# An antibody Fv against an actinomycete alpha/beta fold hydrolase

A tyrosine, next to a phenylalanine on one loop, was the landmark of this site, offering both a ring to pack against and a hydroxyl for hydrogen bonding. The target was an alpha/beta fold hydrolase from Actinomycetes, possibly just one domain of it. All structures and outcomes here were computed, and none was checked by experiment.

Target sequence: MRTISRDGVRIAFEVVGRGRPLVLLHGFYGDRTTWHQSGHVAALADDHRLVLIDARGHGESDAPHDPDSYRIDRQVDDVIAVLDALGIDQAALWGASMGGTIGLHLAWSATRTPGSHRSGTPPPRSLAPP

Starting Fv: VH: EVQLVESGGGLVQPGGSLRLSCAASGFTLSIYGIHWVRQAPGKGLEWVASIIAGYDFIYYADSVKGRFTISADTSKNTAYLQMNSLRAEDTAVYYCARNGEIGKGGAMAYWGQGTLVTVSS VL: DIQMTQSPSSLSASVGDRVTITCRASQSVLDFLAWYQQKPGKAPKLLIYSANKLQSGVPSRFSGSRSGTDFTLTISSLQPEDFATYYCQQSYDESLLTFGQGTKVEIK

A model of the two together, with the target as the first chain:
Amino acid sequence: MRTISRDGVRIAFEVVGRGRPLVLLHGFYGDRTTWHQSGHVAALADDHRLVLIDARGHGESDAPHDPDSYRIDRQVDDVIAVLDALGIDQAALWGASMGGTIGLHLAWSATRTPGSHRSGTPPPRSLAPP
Amino acid sequence: EVQLVESGGGLVQPGGSLRLSCAASGFTLSIYGIHWVRQAPGKGLEWVASIIAGYDFIYYADSVKGRFTISADTSKNTAYLQMNSLRAEDTAVYYCARNGEIGKGGAMAYWGQGTLVTVSS
Amino acid sequence: DIQMTQSPSSLSASVGDRVTITCRASQSVLDFLAWYQQKPGKAPKLLIYSANKLQSGVPSRFSGSRSGTDFTLTISSLQPEDFATYYCQQSYDESLLTFGQGTKVEIK
């Protein structure tokens, strides 16, 4: 599935499972398939609506050439665009490294915007598979 | 052709400072991980620091946190390692390296030839 | 912290021998593992990326494999130019990259 971010960049994502919304954000050297390989999807899909996002420049998402396109606010906009496309007002968020940084900036932005309910709880920086 | 050329190594006293440069050519550094990796005489490879300039991501090994600063000047296509409060155990050849394409993980496909830093009284 | 432990620390072998070097991660790094060759006075050279994929220009006698947290570099028939030190390196988390301590392959 794909959506268009605020700046026109196409963002690829996948929805797996049912239950509470949980966004999974990969690290810099990965893509959304990292969560399948680590076993997180298999462990969580029965109790969560998992939203697996390819960050810009990764996986099946667009990779703009302009360096300014990779600023953290642009990457936060990507997550918001996916949540909006899915009609999700609130979700927990797990991020590995880069994904954790995006999640922290999203959570900070949501707490400063009146009426926004987009918040997340980033996982520990180091993710050990089961 | 991707090339990385380190410079700025030399002899420095303990407690001193030194700035290393990594001049990149054949690519735009802003979307790649640029890494400093050091090797003490007769020892193995040790990762020191990384920068991904377009993302503003900067990472340090615990052994250098608070003493070393990695930076980049994208207009000069050059990364820097500012080394402060130098210790004898910082003596090493310092390599600059870049990861391969994103789909190839964080493997360091390109390396410079290194610059020697000697910290000695 | 993710520690990478190589085994053995050194080995002696003859031209034509099959050589196997192992690297164990202290926790899962998935397939985010690379192998490097380094000769004295030279920069490291990438051999294997993503655990088992051969870097362009590297001879096919080099191969990599993964079983859980155990990784193996194999040289199927050792050549004179293969006497070097070999390192593994994980990049599972871009905020912490770690190398194994190295394996020196020496002529018997």
């Amino acid at each position: 599935m794909r959506t268009i971010s605020r700046d026109g960049v196409r963002i690829a994502f996948e929805v797996v499972g049912r239950g509470r919304p949980l966004v999974l954000l990969h690290g810099f050297y990965g893509d959304r398939t990292t969560w399948h390989q680590s076993g997180h999807v298999a462990a969580l899909a029965d109790d969560h609506r998992l939203v697996l996002i390819d960050a810009r420049g990764h996986g099946e998402s667009d990779a703009p050439h302009d360096p300014d396109s990779y600023r953290i606010d642009r990457q936060v906009d990507d997550v918001i665009a996916v949540l909006d496309a899915l009609g999700i007002d609130q979700a927990a968020l797990w991020g590995a490294s880069m994904g954790g940084t995006i999640g922290l900036h999203l959570a900070w932005s949501a707490t400063r915007t009146p009426g926004s309910h987009r918040s997340g709880t980033p996982p520990p920086r180091s993710l050990a598979p089961p | 052709e991707v090339q990385l050329v380190e410079s700025g190594g030399g002899l420095v006293q303990p407690g001193g400072s030194l700035r290393l440069s990594c001049a990149a050519s054949g690519f735009t550094l802003s979307i790649y991980g640029i890494h400093w990796v050091r090797q003490a005489p007769g020892k193995g490879l040790e990762w020191v620091a990384s920068i991904i300039a377009g993302y503003d991501f900067i990472y340090y090994a615990d052994s250098v946190k608070g003493r070393f600063t990695i930076s980049a000047d994208t207009s000069k296509n050059t990364a820097y390692l500012q080394m402060n409060s130098l210790r004898a155990e910082d003596t090493a050849v310092y390599y600059c390296a870049r990861n391969g394409e994103i789909g190839k993980g964080g493997a360091m496909a390109y390396w410079g030839q290194g610059t020697l830093v000697t910290v000695s009284s | 912290d993710i520690q990478m432990t190589q085994s053995p620390s050194s080995l002696s072998a003859s031209v034509g021998d099959r050589v196997t070097i192992t690297c164990r991660a202290s926790q899962s790094v998935l397939d985010f593992l690379a192998w490097y060759q380094q000769k004295p006075g030279k920069a490291p050279k990438l051999l294997i990326y993503s655990a088992n994929k051969l870097q362009s220009g590297v001879p096919s006698r080099f191969s990599g494999s993964r079983s859980g947290t155990d990784f193996t570099l194999t040289i199927s028939s050792l050549q004179p130019e293969d006497f070097a030190t070999y390192y593994c390196q994980q990049s599972y988390d871009e905020s912490l990259l770690t190398f194994g301590q190295g394996t020196k392959v020496e002529i018997k």

Numbering is sequential along each chain. Binder residues carry VH or VL, and unlabelled residues are the target's. Each step was compared with the parent, the best design up to then.

## Around Phe28 and Tyr29

Step 1, VH G106D + VL S28D, gave a variant predicted to bind less tightly than the parent, which stayed. VH Gly106 had only grazed Tyr29, whereas the aspartate packed against it, and VL Asp28 gave up the serine's contact with Pro129. The pose shifted: VH Tyr55 traded Tyr70 for Ile72 and Gln75, and VL Glu94 lost its packing and backbone hydrogen bond with Phe28. A carboxylate may have been a poor neighbor for the Tyr29 ring, though the swaps were not separated.

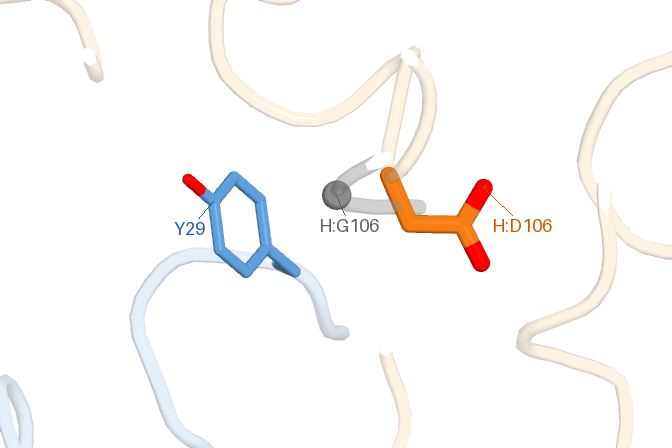
VH G106D beside Tyr29, with the old side chain in gray, the new one in orange and target residues in blue. Here and below, any dashes link polar atoms that lie close in one sampled model; the description keeps to bonds found in a majority of the models.

Step 2, VH N99I + VL S95E, came out as a neutral change in the model and was not kept. VH Asn99 had packed on Tyr29, and the isoleucine reached Phe28 as well. VL Ser95 had brushed Ser97 and Arg125, the glutamate only Ser97. The extra hydrophobic contact brought no net benefit in this pair.

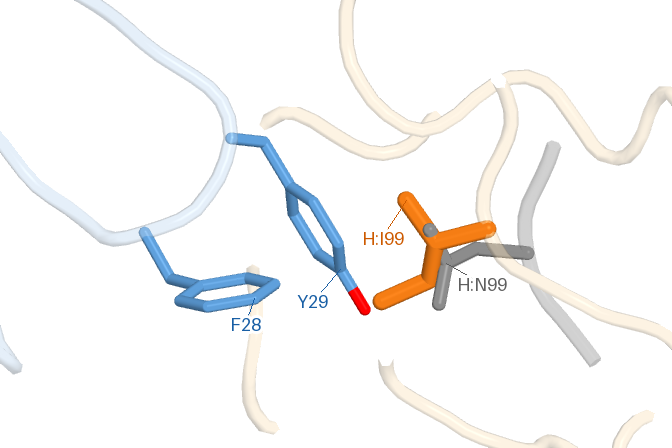
VH N99I with Phe28 and Tyr29.

Step 3 was VH I52M + VL S28D, and the predicted hold was neither tighter nor looser, so the parent remained. Methionine lay against Phe28 as isoleucine had, one hydrophobic side chain replacing another. VL Asp28 again lost Pro129. That this was tolerated pointed toward VH Asp106 as the likelier problem in step 1.

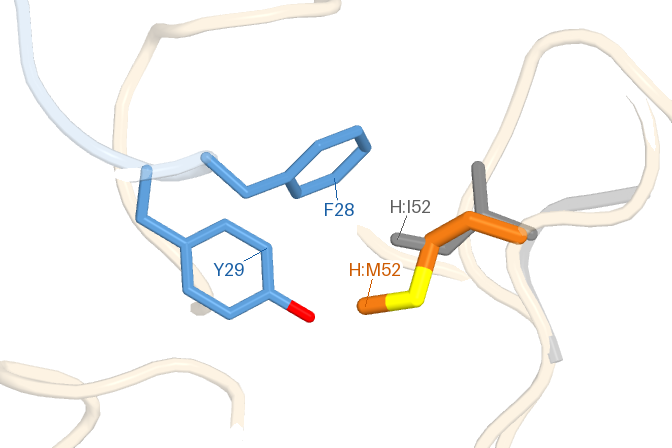
VH I52M with Phe28 and Tyr29.

For step 4, VL S91P + VL Y92L, the computed verdict was reduced binding, and both swaps were dropped. VL Ser91 had packed on Tyr29, which the proline hardly reached. VL Tyr92 had hydrogen bonded to the Leu127 backbone, something a leucine side chain cannot do, and its replacement only skimmed Tyr29. VL Phe32 also came off Gly30. The missing bond or proline's backbone constraint could have been responsible.

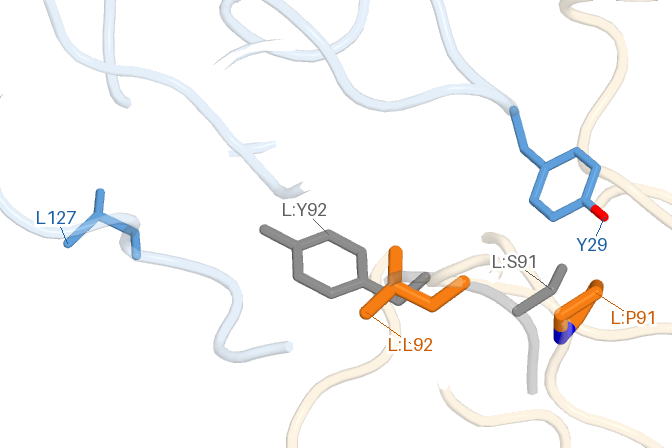
VL S91P + VL Y92L with Tyr29 and Leu127.

## CDR-H2 and CDR-L3

The step 5 variant, VH Y55D + VH N99M, was expected to bind far less tightly than the parent and was discarded. VH Tyr55 had nestled among Phe28, His58, Tyr70, Gln75 and Met98, while VH Asn99 rested on Tyr29. The variant could not be placed reliably, so its contacts were unknown. A short, charged aspartate was probably a poor substitute for a ring in such largely nonpolar surroundings.

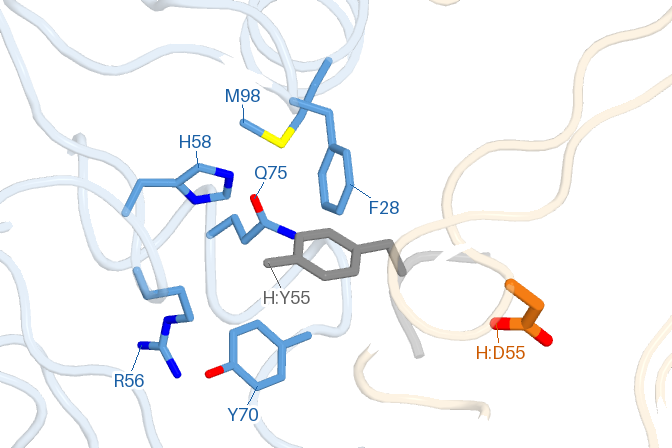
VH Y55D, laid onto the parent's pose, with Phe28, Arg56, His58, Tyr70, Gln75 and Met98.

Step 6, VH F57L + VL S91W, amounted to a large predicted improvement and became the parent. VH Phe57 had packed on Met98 and Thr101, and the leucine sat on Ser97 and Met98. VL Trp91 lay against Tyr29, as the serine had.

The pose moved too. VH Thr28 picked up Pro67, and VH Tyr55 left Tyr70 to pack on Ile72 and hydrogen bond to Gln75, while VH Ile102 lost His58 and VL Leu30 lost Ser38. The smaller leucine may have let CDR-H2 settle against the helices. However, step 1 had gained the same contacts and fared worse, so they alone did not explain the result.

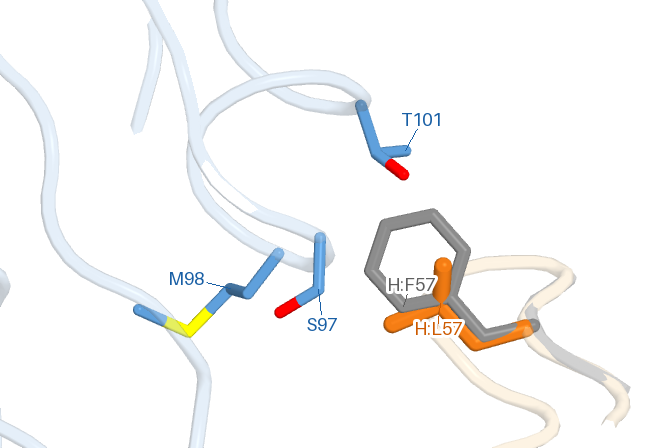
VH F57L with Ser97, Met98 and Thr101, the old binder laid onto the new pose.

Step 7 was VH T28S + VL Y92L, which left the modelled hold about the same and was not retained. Serine preserved the threonine's contact with Pro67. In this parent VL Tyr92 merely brushed Ser38 and Pro130, and the leucine brushed Leu127, so unlike in step 4 there was no hydrogen bond to forfeit. VL Glu94 gained a bond to the Phe28 backbone but stopped packing on Ser97.

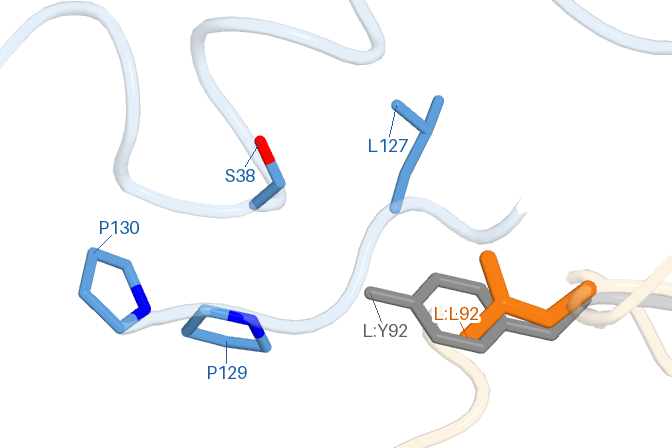
VL Y92L with Ser38, Leu127, Pro129 and Pro130.

## CDR-H3 and CDR-H2 across the aromatic loop and helices

On step 8, VH G105L + VH G106F, the verdict was sharply reduced predicted binding, and the parent stood. Both glycines had just grazed Tyr29. The leucine packed on Phe28, Tyr29 and His58, the phenylalanine packed on Tyr29, and neighboring binder residues gained contacts with that loop too. But VH His35 lost its hydrogen bond to Tyr29, VH Tyr55 its packing on Thr101, and VH Ile31 its contact with Pro67. The added bulk seems to have displaced more useful interactions.

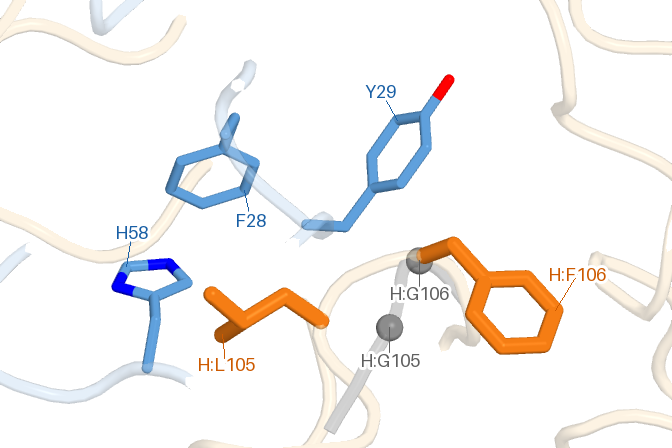
VH G105L + VH G106F with Phe28, Tyr29 and His58.

In step 9, VH G54I + VL L96G produced a variant predicted to bind more tightly, and it took over as parent. VH Gly54 had scarcely reached Ile72, whereas the isoleucine packed on Tyr70, a natural partner for a branched hydrophobic side chain. VL position 96 had no lasting target contact either way. VL Glu94 exchanged packing on Ser97 for a bond to the Phe28 backbone. The Tyr70 contact was the most direct explanation, but the new glycine might have helped by loosening CDR-L3.

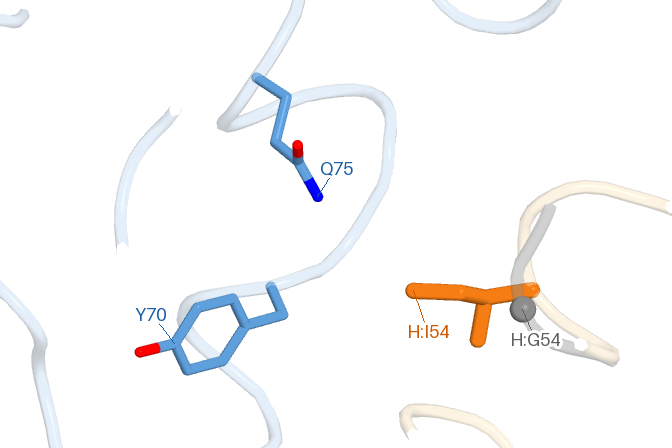
VH G54I with Tyr70 and Gln75.

Step 10, VH Y55D + VH G105D, was a large computed setback and went no further. VH Tyr55 had been packing on Phe28, Ile72, Gln75, Met98 and Thr101, with hydrogen bonds to Gln75 and, through its backbone, Thr101. VH Gly105 had only skimmed Tyr29. Again no trustworthy pose emerged. Sharing VH Y55D with step 5 made loss of the tyrosine the likely common cause.

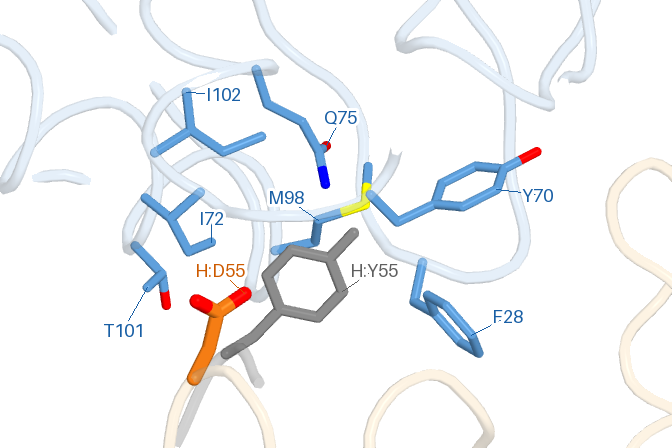
VH Y55D, laid onto the parent's pose, with Phe28, Tyr70, Ile72, Gln75, Met98, Thr101 and Ile102.

Step 11 was VH L57I + VH G106R, and the predicted hold was looser, so the parent was kept. Isoleucine retained the leucine's contact with Ser97 but lost Met98. Where glycine had hardly touched, arginine packed on Tyr29 and hydrogen bonded to the Phe28 backbone. Despite further new contacts nearby, VL Glu94 lost its own bond to that backbone, and VH His35 and VL Trp91 let go of Tyr29. The arginine may have crowded out the loop's existing partners.

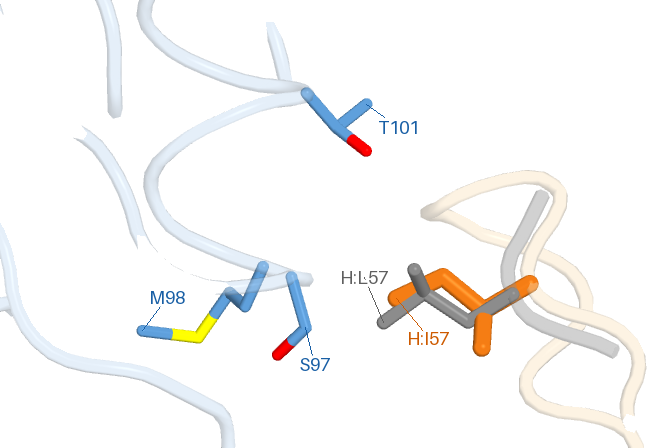
VH L57I with Ser97, Met98 and Thr101.

For step 12, VH A107G + VL W91S, the modelled verdict was improved binding, and the pair was carried forward. VH position 107 made no steady target contact before or after, and the restored VL Ser91 packed on Tyr29 just as tryptophan had. The contacts did not explain the gain. The tryptophan was evidently dispensable here, hinting that VH F57L had mattered more in step 6.

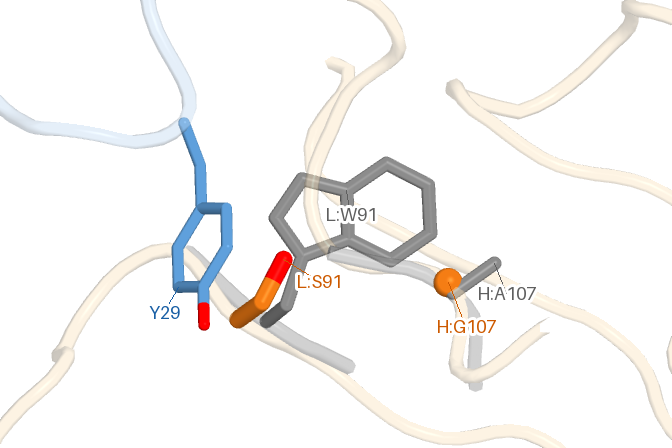
VH A107G + VL W91S with Tyr29.

## The rim from Gly57 to Tyr70

The step 13 variant, VH G103R + VH G106S, was expected to bind less tightly than the parent and was set aside. VH Gly103 had lightly touched Gly57 and His58. The arginine formed a backbone-to-backbone hydrogen bond with Gly57, bonded to the Ser61 backbone and packed on Ala63, while the serine turned a glancing contact with Tyr29 into packing. These gains did not account for the decline; perhaps CDR-H3 needed the backbone freedom of glycine.

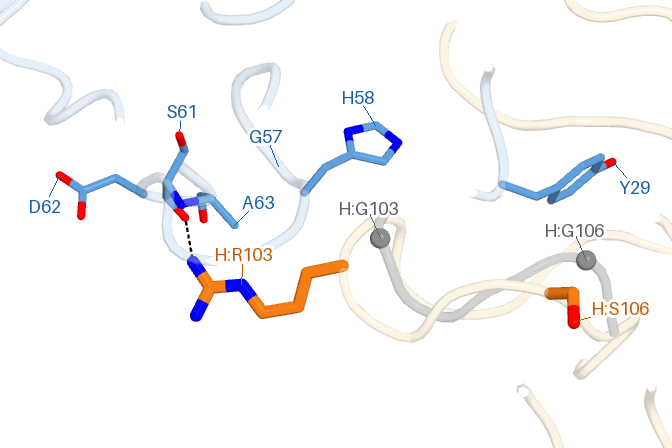
VH G103R + VH G106S with Tyr29, Gly57, His58, Ser61, Asp62 and Ala63.

Step 14, VH I31F + VL S28T, proved a large predicted setback and was not adopted. Phenylalanine packed on Pro67 and Tyr70 as isoleucine had, and VL position 28 stayed off the target. However, VH Ile102 lost Phe28, so the larger ring may have nudged CDR-H3 away from the aromatic loop.

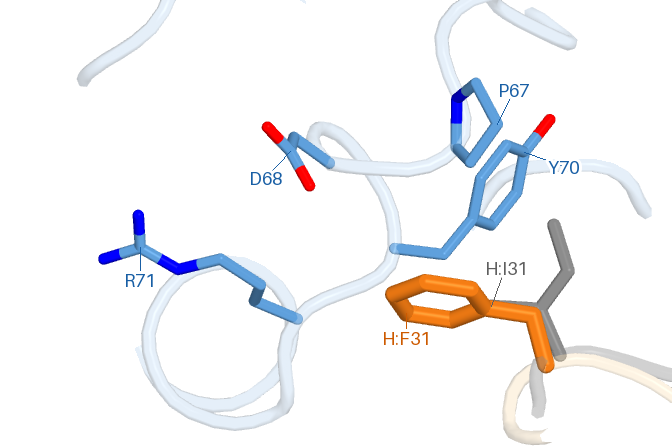
VH I31F with Pro67, Asp68, Tyr70 and Arg71.

## The interface as a whole

The best design came from step 12 and differed from the start by VH G54I + VH F57L + VH A107G + VL L96G. It had a confidently modelled interface and was predicted to bind far better than the starting Fv.

Final Fv: VH: EVQLVESGGGLVQPGGSLRLSCAASGFTLSIYGIHWVRQAPGKGLEWVASIIAIYDLIYYADSVKGRFTISADTSKNTAYLQMNSLRAEDTAVYYCARNGEIGKGGGMAYWGQGTLVTVSS VL: DIQMTQSPSSLSASVGDRVTITCRASQSVLDFLAWYQQKPGKAPKLLIYSANKLQSGVPSRFSGSRSGTDFTLTISSLQPEDFATYYCQQSYDESGLTFGQGTKVEIK

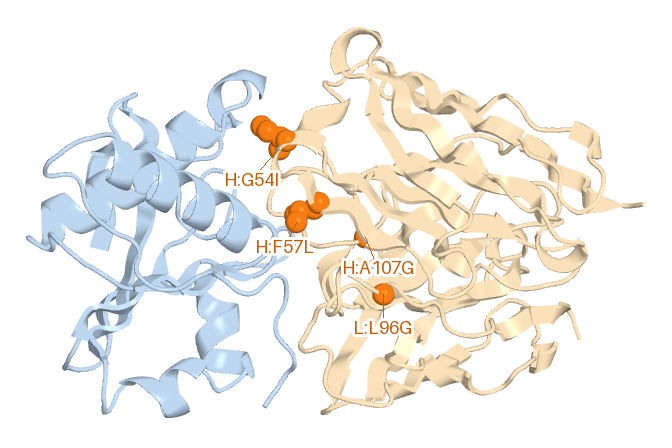
The final complex, with the target in pale blue, the binder in pale orange and side chains differing from the start as orange spheres.

The predictions favored a tyrosine at VH 55, packed among Phe28 and the helices and hydrogen bonded to Gln75. Around it they favored aliphatic side chains: VH Ile54 on Tyr70, VH Leu57 on Ser97, VH Ile31 on Pro67 and Tyr70, and VH Ile102 spanning Phe28, His58 and Tyr70. At the aromatic loop, the preferred design kept VH His35 bonded to Tyr29 and VL Glu94 bonded to Ser97 and the Phe28 backbone, with a small serine sufficing at VL 91 and isoleucine or methionine tolerated at VH 52.

They disfavored variants with aspartate at VH 55, phenylalanine at VH 31, proline at VL 91, or replacements for the glycines at VH 103, 105 and 106, although every swap was tested in a pair. Above all, the models favored keeping CDR-H3 slim beside Tyr29, since every variant that filled VH 106 gained contact there yet fared worse.